Side-chain replacements in an antibody Fv modelled against a chagasin domain protein

The starting design is an antibody Fv that sits across several strands of its target, a proteinase inhibitor I42 chagasin domain-containing protein from Actinomycetes. All structures here are computed, and each verdict on binding is a prediction drawn from the modelled interface, not a measurement.

Target sequence: MADYVIEHAAAEVELETKPGETVLVVLEENATTGFRWAVAVAEGPVETVSSEYSPSAPGRPGAGGSREICLRTTRSGAAHVRLELARSWSGEIVDTMQITLRVS

Starting design: VH: QVQLQQSGADLVRPGASVKLSCTASGFTMNNYFMHWVKQRPEQGLEWIGRIIPNQGSTKYAPKFQDKATLTADTSSNTAYLQLSSLTSEDTAVYYCGRSLDLKSWGQGTTLTVSS VL: DIVMTQSQKLMSTSVGDRVSITCKASQIDGNFVAWYQQKPGQSPKPLIYLASSRYTGVPDRFTGSGSGTDFTLTINNVQSDDLADYFCLQYFTDPKTFGAGTKLELK

The predicted pose of the binder on its target:
């Protein structure tokens, strides 16, 4: 279970975490489009723990699945992660999300 | 369009207190740390502290620990800087800023402390 | 506290020139450095974050570089509108600290 859960309701989010805590980022992704969420920039004491696709749940009509990216902070300081929804074969970017962490 | 609208210039006497405001539009403060910065011509830019608005959590630079109080009202999307026991050293322009990297700045509030 | 040193207080230049403004951190672990432009009577305008990333709307002639403790803001093809004070900021640790600034003027 992640210590924090954020959804792509805003293009930018800031959080304060303690070292070792996890942040689960839940992003809408339709596997058939070729666009995929990925970590494009990771700066500072943060690491990507996992990136997993989950199919639509019954309560999400008409949507594809979701991409769940789990981040972990490792030591005090500042961290920055930019996520991009991009087509793997062309590199075209159609959405972004930025996450800024103060690790205390 | 992101904007930080600060309260107007203020002229106050030594020993008084003042409360400066910073109202955000184009974003919800809950998603960001909000910061205050002091600027004087000879001393440059100094970070006062920050507040995490949805939690009320604050952190201050040591020299402002006993001078400044940061609060926020998320329902009005407004951050506040209260300065106490004013002296001539508090005469400055005060900015609010959004995010750890200060990616947005208010227009500044000029505070003059004069006898 | 991290001290941000801008050794150049004043730089004279001409329109069309290339100018490099430096900033040295006393210590820093990562590229959490930002640059700002400020004109008289105005609030600082954000230019660069994460040492080298431009904020939206900042012209390509502004570039940031650096690693370790040495950071540089480069202005290519200087325009008259670029005459201002320039400040660096470290935001890796609290308290955030600013450089003292570099004034860019026409000769």

Numbering runs sequentially along each chain rather than by an antibody scheme. VH faces an acidic strand, with VH Arg98 and Lys103 pairing with target Glu12, VH Arg50 pairing with target Glu16, and VH Phe33 resting on the strand. VL covers a neighbouring surface, where VL Phe32 and Leu50 lie against target Glu43 and nearby residues. Both chains meet at target Arg102. Each mutant is compared with the baseline, the best design so far.

The first mutant, VL D29Y with VL F32L, is predicted to be strongly deleterious. In CDR-L1, Asp29 forms a salt bridge with target Arg75, while Phe32 covers target Glu43, Gly44, Ala78 and Ala79. The replacements remove that charge and that ring together, so either could be responsible. The mutant cannot be placed reliably on the target, leaving its new contacts unknown.

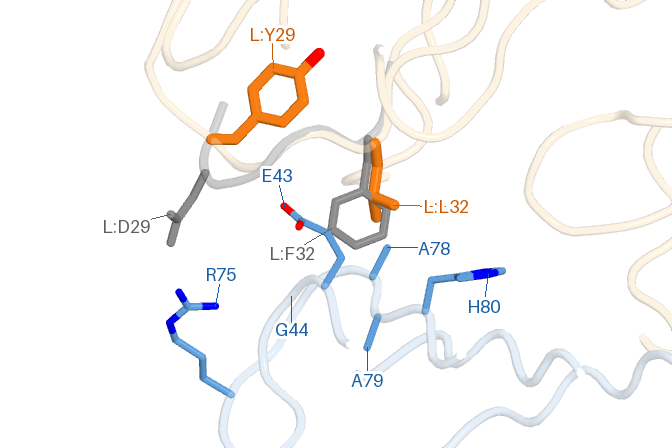
VL F32L and D29Y laid onto the baseline pose near target Glu43, Arg75 and Ala78, with old side chains gray, new ones orange and target residues blue. These views use one predicted model apiece and draw its polar contacts as dashes; the discussion ignores those that don't recur across predictions.

VL L50V is predicted to be strongly deleterious. Leu50 of CDR-L2 rests against target Glu43 and His80, and with valine no dependable binding pose emerges. Valine is still hydrophobic, but it is shorter and branches closer to the backbone, so it may fail to reach this surface.

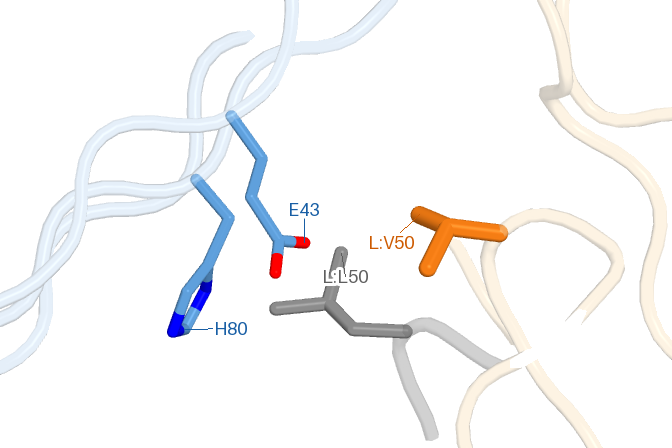
VL L50V beside target Glu43 and His80.

Made alone, VL F32L is predicted to be severely deleterious. The placement of the Fv becomes uncertain even with VL Asp29 retained. Glycine and alanine leave the target backbone exposed at this patch, which a flat ring probably covers better than a branched leucine.

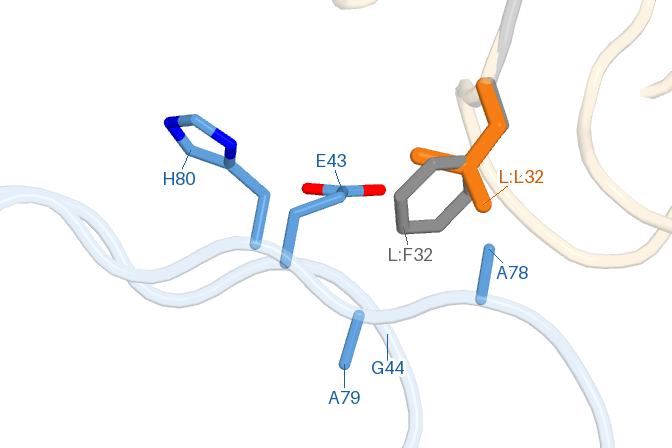
VL F32L overlaid on the baseline pose, with target Glu43, Gly44, Ala78 and Ala79.

Combining VH F33L with VL L50D is predicted to be highly deleterious. VH Phe33 contacts target Glu14, Leu15, Glu16 and Arg102, and its backbone hydrogen-bonds to Glu14. Leucine offers less surface there, while aspartate at VL 50 would bring a negative charge near target Glu43. Both explanations are plausible, but the model is too uncertain to show either.

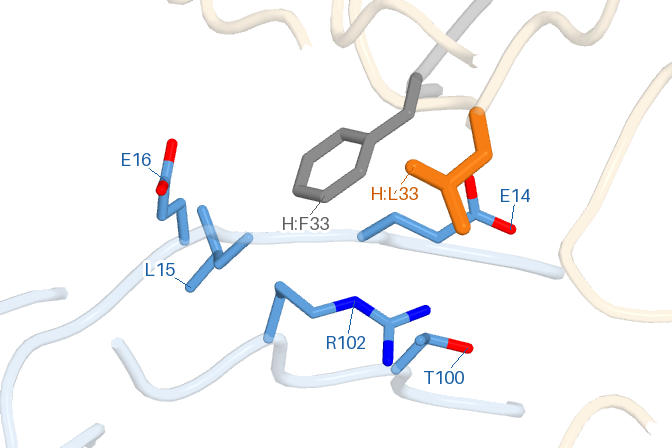
VH F33L among target Glu14, Leu15, Glu16 and Arg102.

The pair VH N54K and VH S99G is predicted to be beneficial. Position 54 in CDR-H2 makes no lasting target contact as either residue, and position 99 in CDR-H3 only grazes target Glu14 before and after, so direct contacts do not explain the gain. Lysine may complement the acidic target from a distance, or glycine may relax its loop. Both replacements enter the baseline.

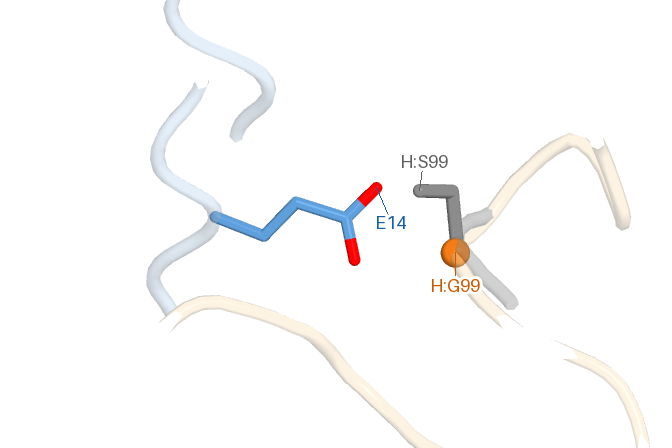
VH S99G next to target Glu14.

VH Y32V together with VL Y49V is predicted to be strongly deleterious. VH Tyr32 lies against target Glu12 and hydrogen-bonds to it, whereas the framework residue VL Tyr49 merely brushes target Gln98. Valine has neither ring nor hydroxyl, and the mutant finds no reliable pose. Losing the Glu12 contact is an appealing explanation, although the framework change could also disturb nearby loops.

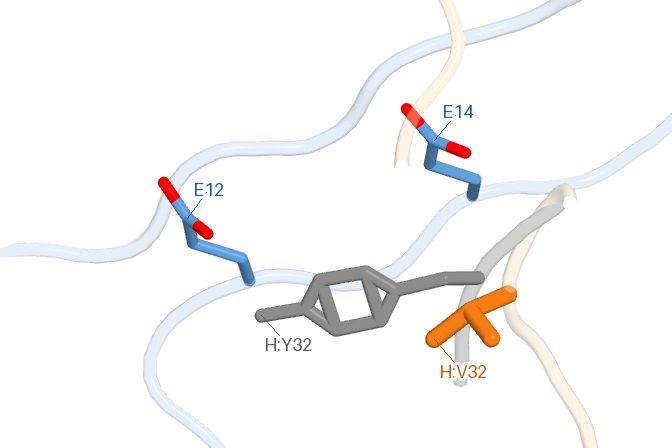
VH Y32V superimposed on the baseline pose near target Glu12 and Glu14.

The replacement VL F32Y is predicted to be severely deleterious. Tyrosine keeps the ring that covers target Glu43, Gly44, Ala78 and Ala79, yet the complex is no longer well defined. The added hydroxyl may crowd the patch or be buried without a partner. Taken with the leucine result, this suggests a need for the particular shape of phenylalanine.

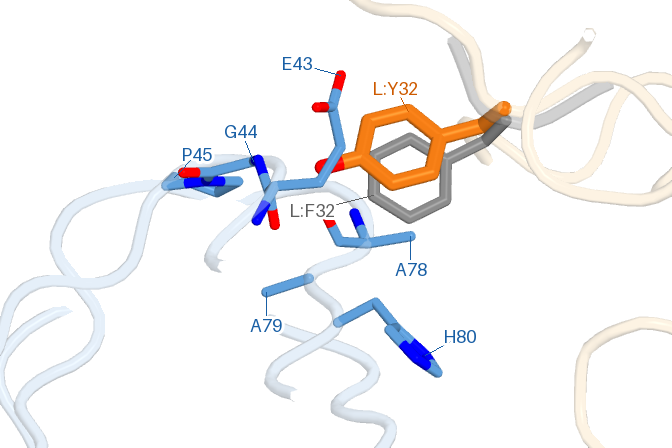
VL F32Y laid onto the baseline pose, with target Glu43, Gly44, Pro45, Ala78 and Ala79.

A mutant carrying VH F33M and VL N31Y is predicted to be highly deleterious. Flexible methionine replaces the rigid ring lying between the target's acidic strand and its Arg102. Tyrosine adds bulk where VL Asn31 makes a backbone hydrogen bond to target Glu43. Either change might upset the fit, and no trustworthy new contacts can be read.

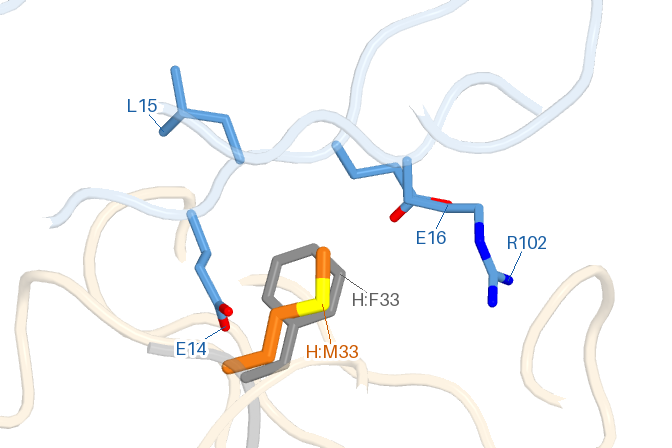
VH F33M with target Glu14, Leu15, Glu16 and Arg102.

VH F33Y paired with VH S57K is predicted to be strongly deleterious. VH Ser57 lies at the fringe of target Glu16, where a lysine might seem welcome, but the mutant has no settled pose. Leucine, methionine and tyrosine at VH 33 have each appeared in a much poorer mutant. This hints that phenylalanine fits best, although none is tested alone.

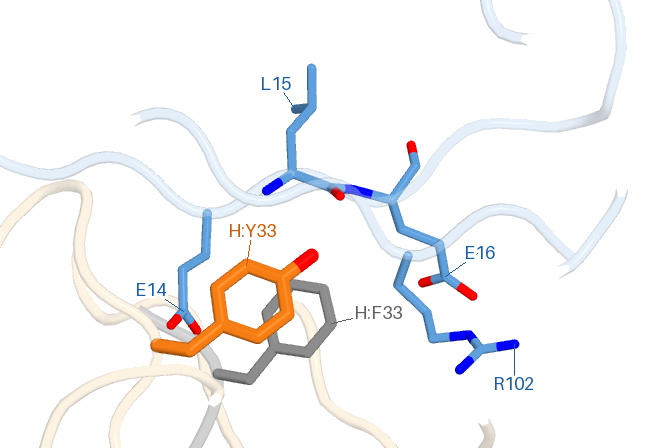
VH F33Y facing target Glu14, Leu15, Glu16 and Arg102.

Making VH K103L and VL D94S together is predicted to be severely deleterious. In the baseline, VH Lys103 forms a salt bridge with target Glu12, and VL Asp94 forms one with target Arg102. Neither uncharged substitute can keep such a pairing. That may be why the Fv cannot be positioned with confidence, though the cost of each loss is unresolved.

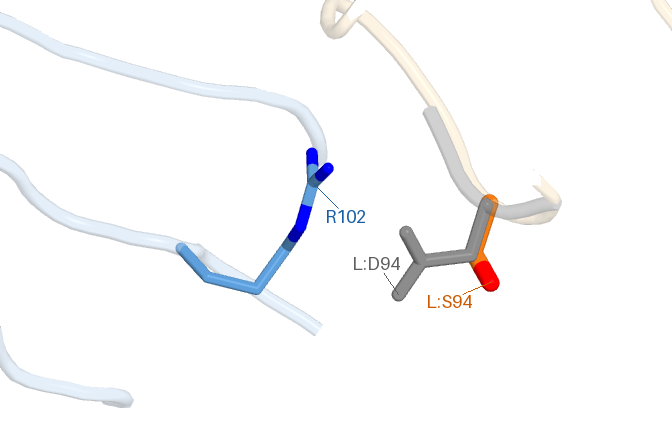
VL D94S overlaid on the baseline pose beside target Arg102.

VL G30P is predicted to be strongly deleterious. Gly30 only skims target Glu43, so lost contact hardly accounts for the absence of a reliable pose. Proline restricts the backbone far more than glycine does, and it may distort the loop that presents VL Asp29 and Phe32.

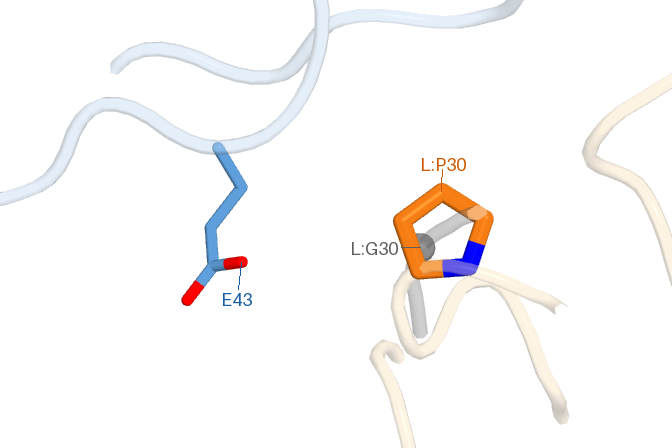
VL G30P near target Glu43.

The combination of VH S57R and VL Y91R is predicted to be highly deleterious. VH Ser57 has only marginal contact with target Glu16, while VL Tyr91 makes a backbone hydrogen bond to target Arg102. Arginine at VL 91 could repel that residue, and a long side chain at VH 57 may fit poorly. The uncertain model cannot separate these possibilities.

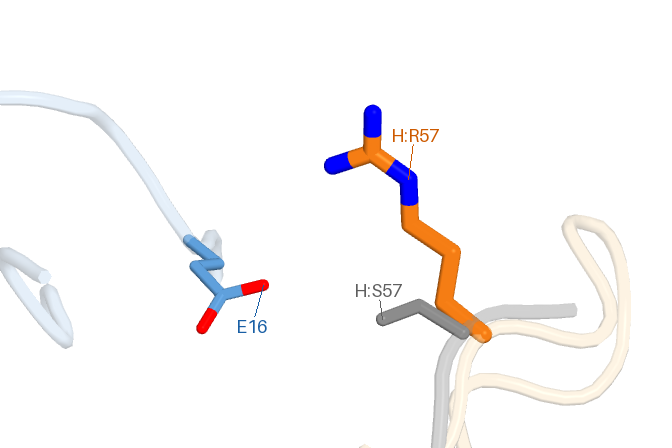
VH S57R superimposed on the baseline pose next to target Glu16.

VH F33L with VL F32I is predicted to be severely deleterious. Smaller, branched side chains replace two rings, the VH one on target Glu14 to Glu16 and the VL one over target Gly44, Ala78 and their neighbours. No well-defined complex results. This agrees with a preference for phenylalanine at both sites, without showing how much each replacement costs.

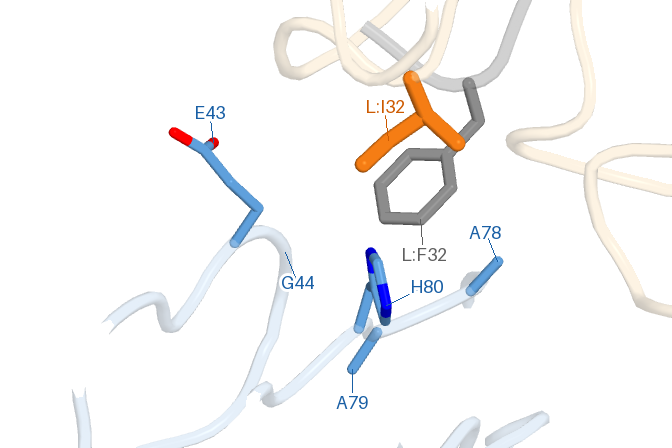
VL F32I with target Glu43, Gly44, Ala78, Ala79 and His80.

VL D94E is predicted to be beneficial. Glutamate keeps the salt bridge from CDR-L3 to target Arg102 and also packs against that residue, probably because its extra methylene gives more reach. Elsewhere, VH Ser57 gains a hydrogen bond to target Glu16, VL Phe92 settles against target Ala78, and VH Ile52 shifts from target Glu16 to Leu15. This mutant becomes the baseline.

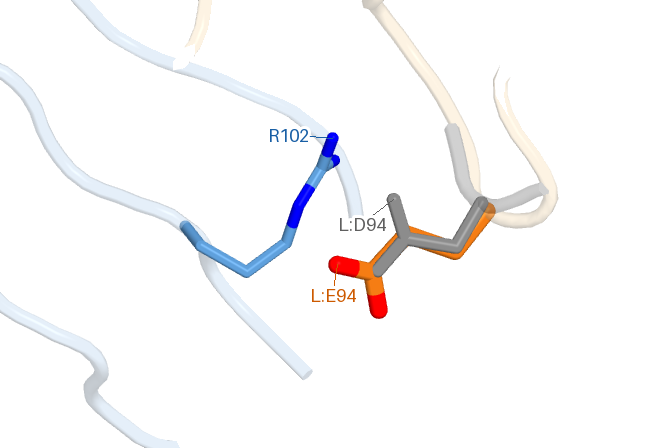
VL D94E beside target Arg102.

A mutant with VH R50I and VL Y91R is predicted to be strongly deleterious. Isoleucine cannot keep the salt bridge between VH Arg50 and target Glu16, and arginine at VL 91 would again put a positive charge near target Arg102. The pose is too uncertain to reveal new contacts. Both mutants containing VL Y91R fare badly, which casts suspicion on it, but each also carries a second replacement.

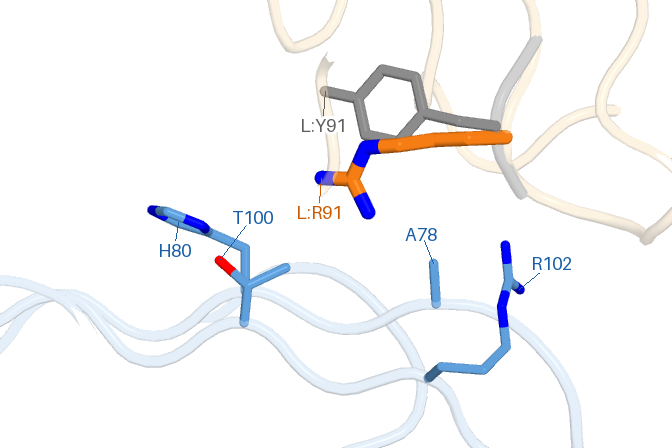
VL Y91R laid onto the baseline pose, with target Ala78, His80, Thr100 and Arg102.

VH L100F is predicted to be deleterious. Leu100 of CDR-H3 rests against target Thr100 and Arg102, and its backbone hydrogen-bonds to target Glu14. Phenylalanine keeps these contacts and adds packing with target Glu14, Ala78 and Leu101. Nearby, VL Asn31 gains packing with target Glu43 and VL Phe32 with target His80, while VH Ile52 moves back from target Leu15 to Glu16. However, the salt bridge between VH Arg98 and target Glu12 is lost. The larger ring may shift the interface enough to break a charge pair that is worth more than the added packing. The baseline keeps leucine.

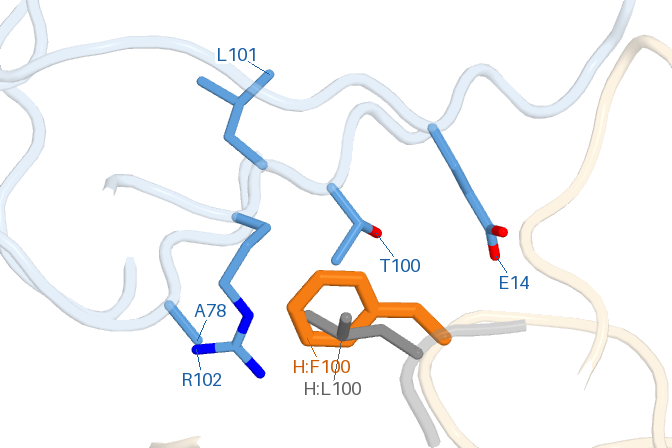
VH L100F among target Glu14, Ala78, Thr100, Leu101 and Arg102.

VH I52L together with VL F92D is predicted to be beneficial. Isoleucine at VH 52 contacts target Leu15, whereas leucine reaches both Leu15 and Glu16. At VL 92, aspartate gives up the ring's packing against target Gly77 and Ala78 but keeps the backbone hydrogen bonds to target Ala78 and Arg102. Its negative charge may suit the nearby target Arg75 and Arg102, although no new salt bridge appears. Neither replacement can be credited alone, and both are carried forward.

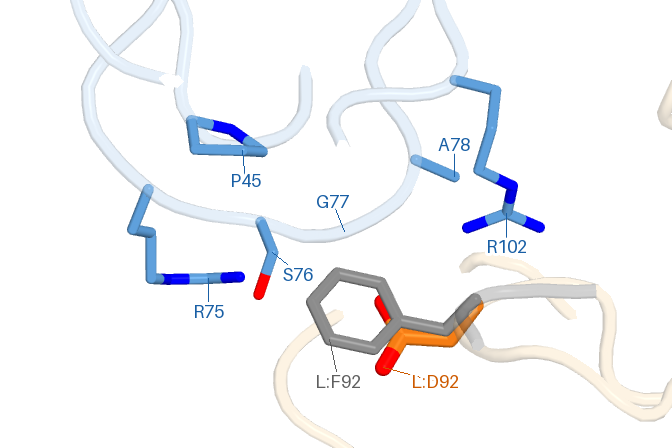
VL F92D near target Arg75, Gly77, Ala78 and Arg102.

This last mutant is the best design overall. It differs from the start by VH I52L, N54K and S99G and by VL F92D and D94E. Together these replacements are predicted to be strongly beneficial, and the interface is modelled with confidence.

Final design: VH: QVQLQQSGADLVRPGASVKLSCTASGFTMNNYFMHWVKQRPEQGLEWIGRILPKQGSTKYAPKFQDKATLTADTSSNTAYLQLSSLTSEDTAVYYCGRGLDLKSWGQGTTLTVSS VL: DIVMTQSQKLMSTSVGDRVSITCKASQIDGNFVAWYQQKPGQSPKPLIYLASSRYTGVPDRFTGSGSGTDFTLTINNVQSDDLADYFCLQYDTEPKTFGAGTKLELK

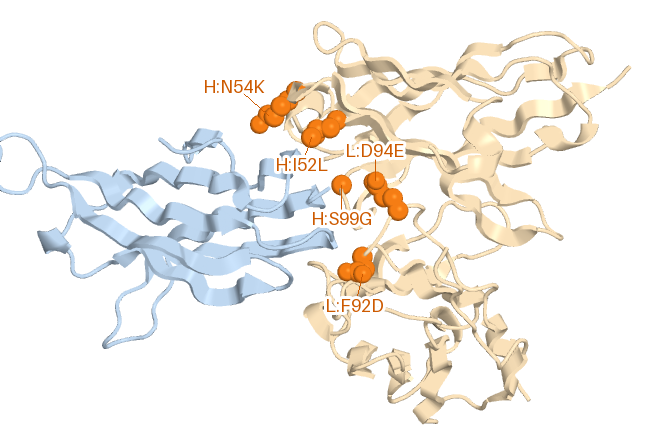
The whole final complex, with the target pale blue, the Fv pale orange and the side chains that differ from the start as orange spheres.

Against this target, the predictions favor a binder that matches the charges on both sides of the site. The acidic target strand is met by basic and hydrogen-bonding side chains: VH Arg98, Lys103 and Tyr32 at target Glu12, and VH Arg50 and Ser57 at target Glu16. Between them, target Glu14 is held by backbone hydrogen bonds from VH Asn31, Phe33 and Leu100. The target's arginines are met by acids, VL Asp29 at target Arg75 and VL Glu94 at target Arg102, where glutamate is preferred to the shorter aspartate.

For packing, the predictions favor closely fitted shapes. Single replacements support phenylalanine at VL 32, leucine at VL 50 and VH 100, and glycine over proline at VL 30. The evidence for VH Phe33, Leu52, Lys54 and Gly99 and for VL Asp92 is less direct, because it comes only from paired changes. The predictions weigh against trimming or enlarging the side chains at VL 32 and VH 33, shortening VL 50, removing salt bridges, placing a positive charge beside target Arg102, and gaining contact through bulk at the expense of a charge pair.